Biochemist: What are we starting from?

Structural biologist: A nanobody, numbered sequentially along its chain, against a sensory transduction regulator from Caloramator. All structures and binding outcomes here are computed from modelled interfaces, not measured.

Target: MEIDAKALVLMKRENGVLQEELGSYEIEEGLNLVYKAYVEDGKVYLFLTTKDDVTDEEFTQIYDMYDIEKYSQMGYKVEEIDDEYNPMWCVELDFVDDHEEMQERLNDVILFHNDEMNRIYEEIR

Starting nanobody: EVQLVESGGGVVQPGGSLRLSCVASRIDVRYHIMAWYRQTPGNQRDWLATILTSGFTNYADSVKGRFTVSRDNAKNTVYLQMNSLRPEDTALYYCRDLNGDYWGQGTLVTVSS

Here is the predicted structure of the unmutated complex.
């Protein structure tokens, strides 16, 4: 049985309320690490987390090892998200109307996050 | 065992140009975010330039307008074109795969009159 392509749907958000779909984008790998995403004021807010629940020790280790400086080197803003059960980051990137370009930028970030998490897990688990 | 091999370093006069190459094996540079760094003795490695898989590029302020990062997918190679070189650009230059966190061994650039 063939596995269908997985897609990330970007919804416009205005005043905390999801409005319309702006696009649907194929993600090569790592979509299971996306907690949520939306577009507000022309910016994509992409929430990335862990694949499964982590221990308290792992929680601290993952945040310590996650190299957020790489995002600034890629030209993106990133913020650690407080008050979540598992580590979570919000990456901010510009929304672009060109479907292919938007898809490539989403894949850049999501594949990078997937690789970063795999690197960290190889170290701590 | 990913390998990144830098080359193209050498001695050049101030105001001169050099092109550095980073040949990758066991990864496809088309699908990896690649970056250049440099290091002087006793200091941390300084980030210089990044090229994303989308083709978007980002540069440190110290080299913006003088350095250009590019990629040749057919040769699995990333380049750093360095123009208007200054004595302060003297350093060991490294290529890095940001996704896999692999580093090359470096190529030395010396800018002296």
């Amino acid at each position: 049985m063939e596995i269908d392509a997985k897609a990330l749907v970007l919804m416009k958000r205005e005043n905390g309320v999801l409005q319309e779909e702006l696009g649907s984008y194929e993600i090569e790998e790592g979509l299971n690490l996306v907690y949520k995403a939306y577009v507000e004021d022309g910016k994509v807010y992409l929430f990335l987390t862990t694949k499964d629940d982590v221990t308290d020790e792992e929680f601290t280790q993952i945040y310590d090892m996650y190299d957020i400086e790489k995002y600034s080197q890629m030209g993106y803003k990133v913020e650690e998200i407080d008050d979540e059960y598992n580590p979570m980051w919000c990456v901010e990137l510009d929304f672009v109307d060109d479907h292919e370009e938007m898809q490539e930028r989403l894949n850049d970030v999501i594949l990078f996050h997937n690789d970063e998490m795999n690197r960290i897990y190889e170290e701590i688990r | 065992e990913v390998q990144l091999v830098e080359s193209g370093g050498g001695v050049v006069q101030p105001g001169g140009s050099l092109r550095l190459s980073c040949v990758a094996s066991r990864i496809d540079v088309r699908y990896h975010i690649m970056a250049w760094y440099r290091q002087t003795p006793g200091n941390q490695r300084d980030w210089l330039a990044t090229i994303l898989t989308s083709g978007f590029t980002n540069y440190a302020d110290s080299v913006k307008g003088r350095f250009t990062v590019s990629r040749d997918n057919a040769k699995n190679t990333v380049y750093l074109q360095m123009n208007s070189l200054r004595p302060e650009d003297t350093a060991l230059y490294y290529c890095r795969d940001l996704n896999g966190d692999y580093w090359g061994q470096g190529t030395l650039v010396t800018v002296s009159s």

Biochemist: How does it sit?

Structural biologist: Across a mostly helical surface. Binder Y37, W47, T50 and N58 gather around target Q73, while binder I33 and L52 rest against target M74. In CDR2, T53 and S54 hydrogen-bond to target D108. In CDR3, N99 hydrogen-bonds to target D115, R96 pairs with target D67, and L98 and D101 hold target K70.

Biochemist: What do S54T, N99G and D101S do, that is, S54->T, N99->G and D101->S in the binder?

Structural biologist: They give a large predicted loss against the start. T54 leans on target E104 instead of hydrogen-bonding to D108, G99 gives up the bond to target D115, and S101 loses the salt bridge with target K70. Several polar anchors go together, so no single substitution can be blamed.

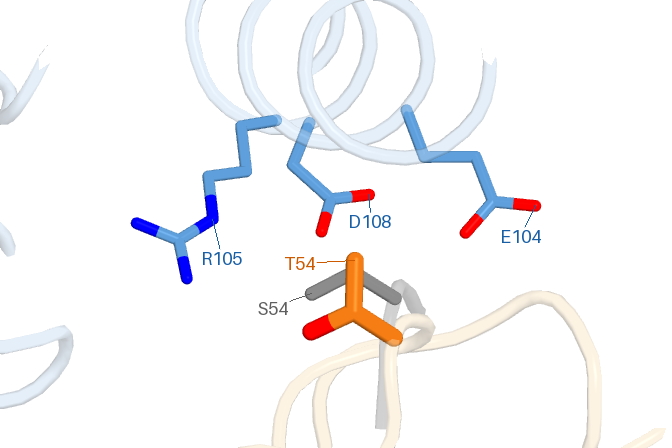
S54->T near target E104, R105 and D108, with the old side chain gray, the new one orange and target residues blue. In every panel, a dashed line is a polar contact in that particular model; the text follows the consensus of the predictions, so the two can differ.

Biochemist: And L52->A with N58->L?

Structural biologist: This is a much poorer predicted binder, with no reliable placement. L52 lies against target M74, Y76 and D108, and N58 hydrogen-bonds to the backbone of target S72 and Q73. Alanine probably leaves a gap, and leucine's side chain cannot make those bonds.

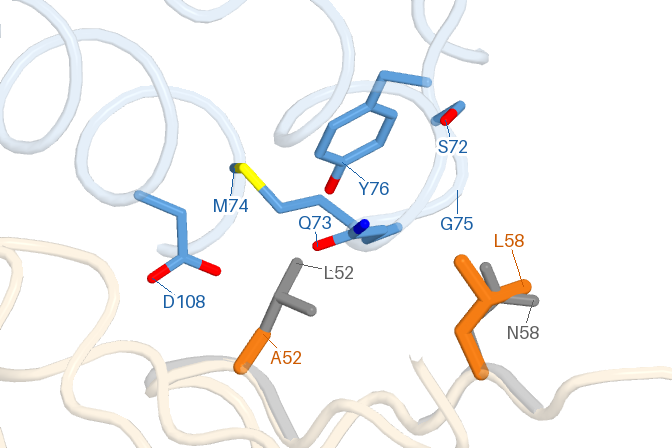
L52->A and N58->L laid onto the earlier pose, by target S72 through Y76 and D108.

Biochemist: What about F56->Y and G100->R?

Structural biologist: Predicted binding is essentially unchanged, so the start remains the running best. F56 only grazes target M74, whereas Y56 hydrogen-bonds to target E101 and R105. R100 brushes target D115, which glycine does not reach. The contacts don't explain why the added bonds bring no benefit.

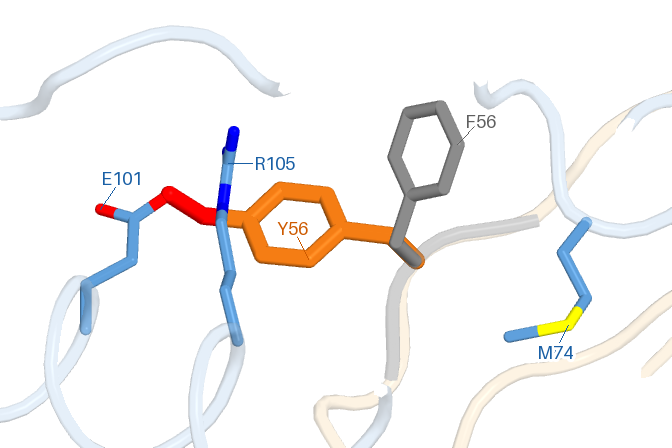
F56->Y with target M74, E101 and R105.

Biochemist: Suppose F56->Y comes with L98->K.

Structural biologist: The modelled interface deteriorates sharply, and the binder's position becomes uncertain. L98 rests against target K70 and bonds to it through its backbone. A lysine there may be repelled by K70, and it is the likelier culprit, since Y56 is tolerated in the previous variant.

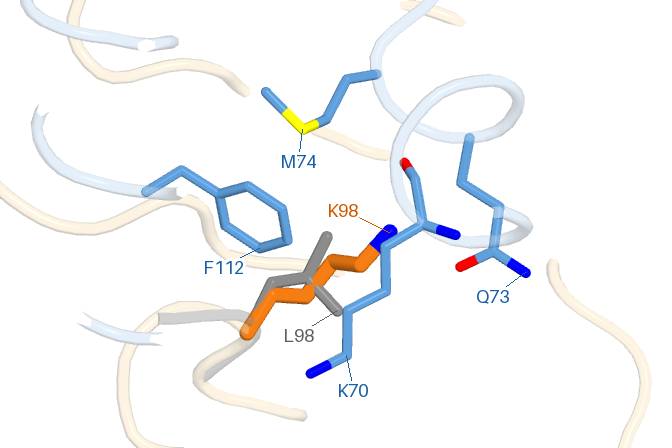
L98->K laid onto the earlier pose, near target K70, Q73, M74 and F112.

Biochemist: How about L98->Q with N99->R?

Structural biologist: That pair is predicted to diminish binding greatly, leaving no dependable pose. Glutamine replaces the nonpolar surface beside target K70, and arginine replaces the compact amide bonded to target D115. Arginine could complement that acid, but perhaps its length doesn't fit.

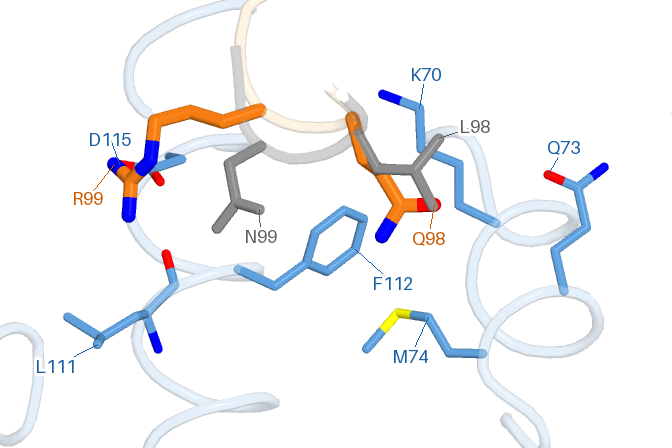
L98->Q and N99->R laid onto the earlier pose, near target K70, F112 and D115.

Biochemist: What happens with T53->V, T57->P and N99->S?

Structural biologist: A large predicted loss. Valine lacks threonine's hydroxyl, and position 53 goes from hydrogen-bonding to target D108 to merely skimming it. S99 no longer holds target D115. Position 57 makes no lasting contact either way, though proline might strain the loop.

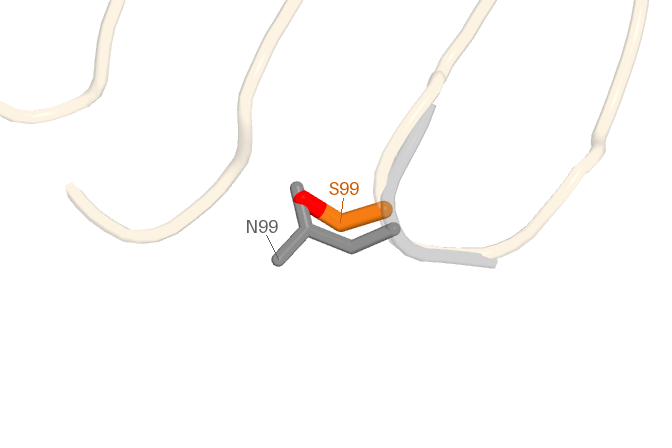
N99->S, with the old binder laid onto the new pose and no target residue near enough to draw.

Biochemist: And T53->K, S54->H and N58->M?

Structural biologist: Together they make a far poorer predicted binder that cannot be placed with confidence. They remove both hydroxyls facing target D108 and the amide bonded to the backbone of target S72 and Q73. Lysine's attraction to D108, if any, seems insufficient to compensate.

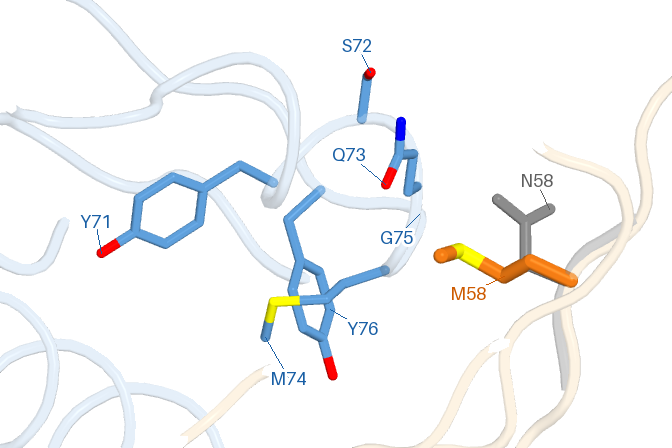
N58->M laid onto the earlier pose, beside target Y71 through Y76.

Biochemist: What of L52->F, S54->T and D101->S?

Structural biologist: The modelled interface deteriorates badly, and no pose is trustworthy. Phenylalanine may crowd leucine's space by target M74 and Y76. But the other substitutions disturb the bonds to target D108 and K70, and both appear in an earlier losing variant, so crowding is only a guess.

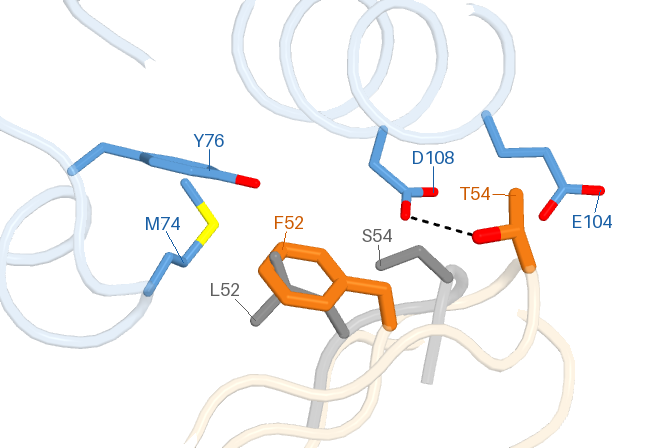
L52->F and S54->T with target M74, Y76, E104 and D108.

Biochemist: Then T50->P with T53->H?

Structural biologist: These are predicted to diminish binding severely, with the placement unresolved. T50 hydrogen-bonds to the backbone of target Q73, and T53 to target D108. Proline has no hydrogen-bond donor and may distort the strand, while histidine may not reproduce threonine's bonding geometry.

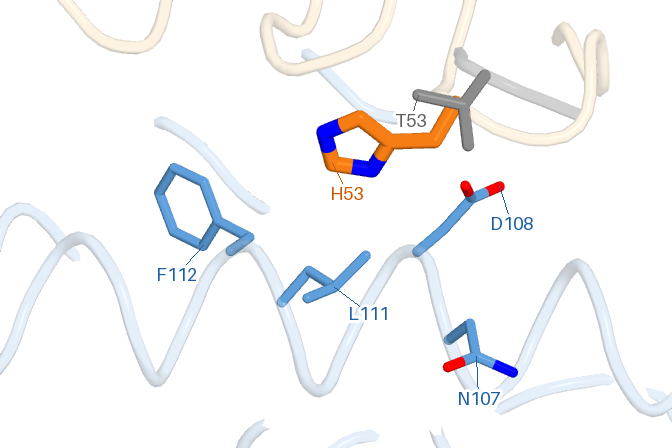
T53->H near target N107, D108, L111 and F112.

Biochemist: What about S54->F with F56->Y?

Structural biologist: This is a better predicted binder and becomes the running best. Serine's hydrogen bonding to target D108 gives way to a ring lying across target E104, R105 and D108. Charged side chains have nonpolar stems, which plausibly suit that ring. Y56 only grazes target M74, as F56 does, so F54 looks like the main contributor, though it isn't isolated.

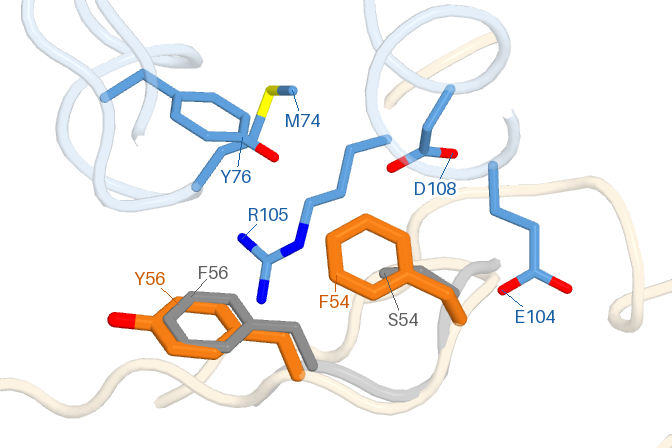
S54->F and F56->Y with target M74, Y76, E104, R105 and D108.

Biochemist: From there, F54->Y and N99->Y?

Structural biologist: They bring a large predicted loss. Y54 still lies on target E104 and D108, but touches N107 instead of R105. Y99 rests against target F112 and D115 without asparagine's hydrogen bond. That missing bond may matter, or the extra hydroxyl at 54 may fit poorly.

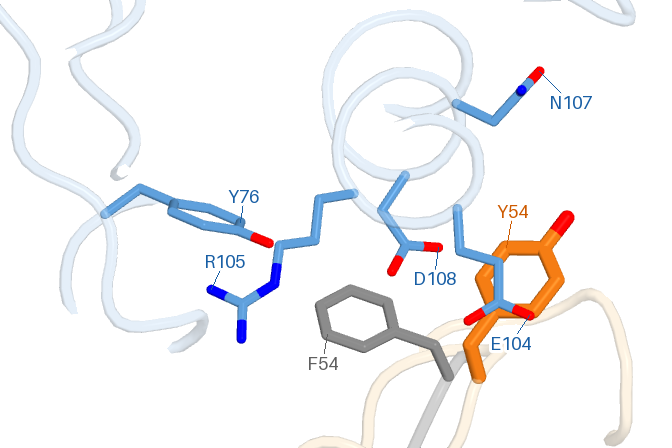
F54->Y with target Y76, E104, R105, N107 and D108.

Biochemist: And R96->H with L98->P?

Structural biologist: The modelled interface deteriorates greatly, and the binder finds no convincing position. Histidine could ease R96's repulsion from target K70, but probably forfeits its salt bridge with target D67. Proline may bend CDR3 just where the backbone of L98 bonds to K70.

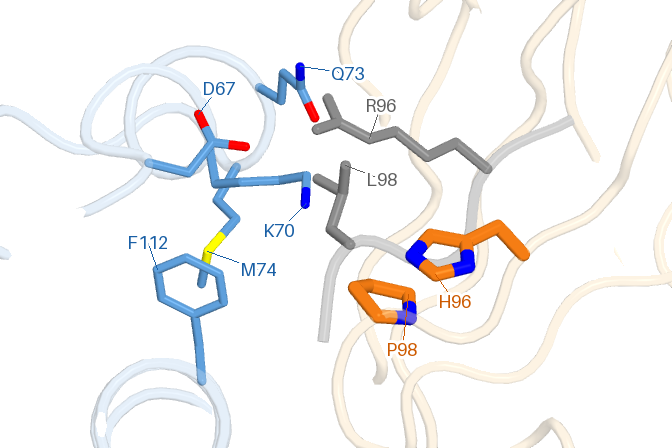
R96->H and L98->P near target D67, K70, Q73, M74 and F112.

Biochemist: What do T53->Y and Y56->Q do?

Structural biologist: They are predicted to boost binding, and both carry forward. T53 touches only target D108, whereas Y53 bonds to it through the backbone and extends onto target L111 and F112, a hydrophobic patch that should suit a ring. Q56 trades slight contact with target M74 for a hydrogen bond to target E101. Either could help. Binder R96 loses its salt bridge, so that link seems dispensable.

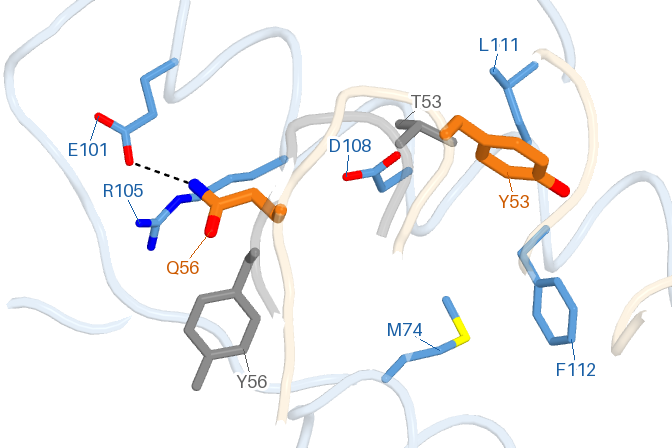
T53->Y and Y56->Q with target M74, E101, R105, D108, L111 and F112.

Biochemist: What about R30->K, Q56->Y and G100->R?

Structural biologist: The modelled interface improves, making this the running best. Y56 replaces glutamine's bond to target E101 with broad contact across target E101, E104 and R105, and hydrogen-bonds to E104. R100 forms a salt bridge with target D115, where glycine offers nothing. Position 30 stays off the target. Y56 and R100 make no difference together on the starting design, so their value may depend on Y53 and F54.

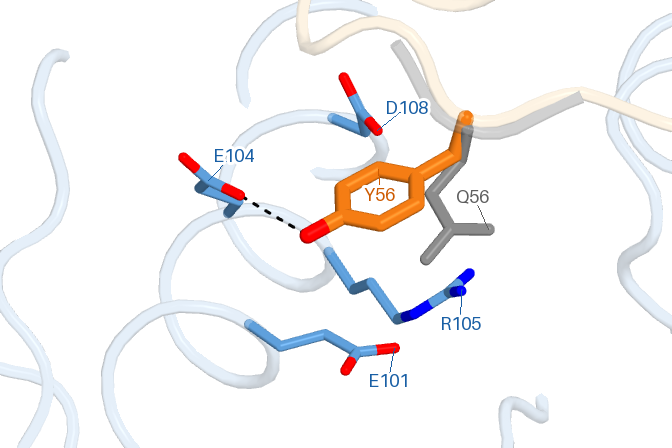
Q56->Y with target E101, E104, R105 and D108.

Biochemist: And Y53->V with Y56->S?

Structural biologist: That variant is a poorer predicted binder. V53 keeps the backbone bond to target D108 and the contact with L111, but no longer reaches F112. S56 leaves target E101 and hydrogen-bonds to D108 and the backbone of target E104 and R105. The new bonds apparently don't make up for the lost aromatic surface.

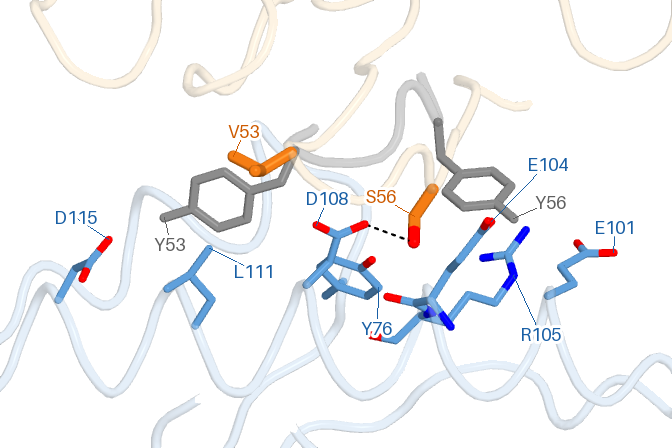
Y53->V and Y56->S near target E101, E104, R105, D108 and L111.

Biochemist: How do T50->N, L98->A and D101->S fare?

Structural biologist: The predicted loss is large, and the pose is uncertain. T50 fits against target Q73 and M74, bonding to the Q73 backbone, and asparagine may not match that shape. Both binder residues holding target K70 change too, and serine cannot replace aspartate's charge.

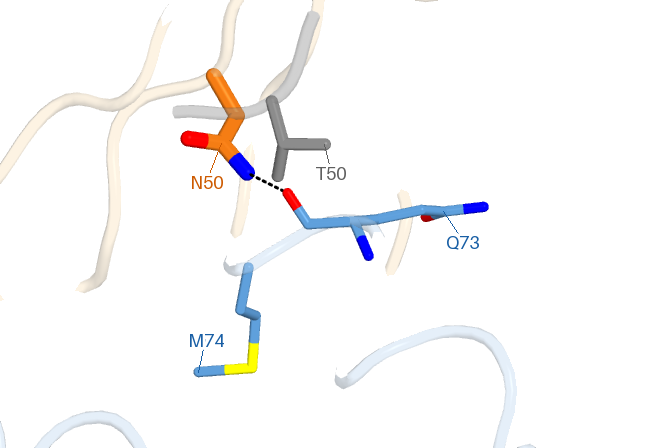
T50->N beside target Q73 and M74.

Biochemist: And F54->D with N99->G?

Structural biologist: A much poorer predicted binder, without a credible placement. F54 covers target E104, N107 and D108, so aspartate would put negative charge among acids, probably causing repulsion. Glycine also removes the side chain that touches target F112 and bonds to D115.

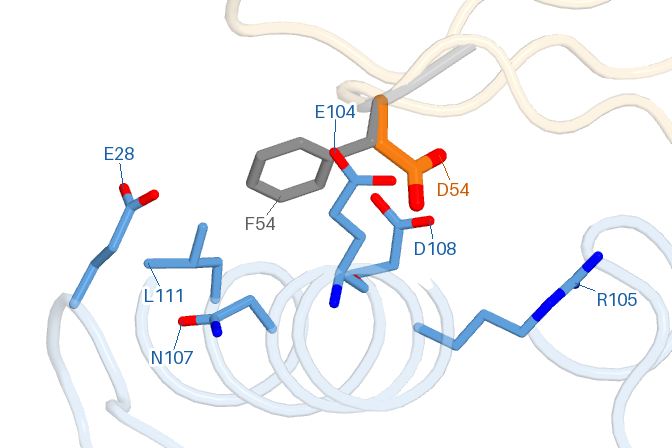
F54->D laid onto the earlier pose, near target E104, R105, N107 and D108.

Biochemist: Which design comes out ahead overall?

Structural biologist: The one carrying R30->K, T53->Y, S54->F, F56->Y and G100->R. It is a far better predicted binder than the start, with a confidently modelled interface.

Final nanobody: EVQLVESGGGVVQPGGSLRLSCVASRIDVKYHIMAWYRQTPGNQRDWLATILYFGYTNYADSVKGRFTVSRDNAKNTVYLQMNSLRPEDTALYYCRDLNRDYWGQGTLVTVSS

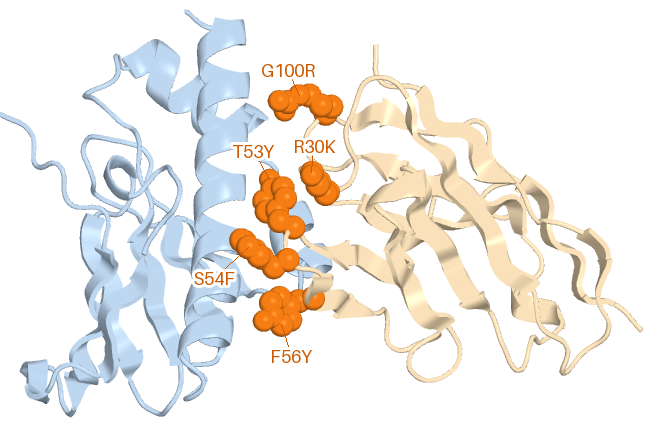
The whole final complex, with the target pale blue, the binder pale orange and side chains that differ from the start as orange spheres.

Biochemist: So what does this target want from a binder?

Structural biologist: The predictions favor aromatic cover along the target helix from E101 to F112: binder Y53 over L111 and F112, F54 over E104 and D108, and Y56 by E101, E104 and R105. Backbone bonds from binder 53 and 54 still satisfy target D108.

They also favor keeping the original anchors. Around target Q73 and M74, that means polar T50 and N58, nonpolar I33 and L52, and aromatic Y37 and W47. Target K70 suits binder L98 and an acid at 101, while target D115 suits an amide at binder 99 with arginine at 100.

They disfavor shrinking the CDR2 rings, putting an acid at 54 or lysine at 98, introducing proline in or beside the contacting segments, and replacing N58, N99 or D101. Since every variant combines substitutions, these preferences for individual positions remain inferences.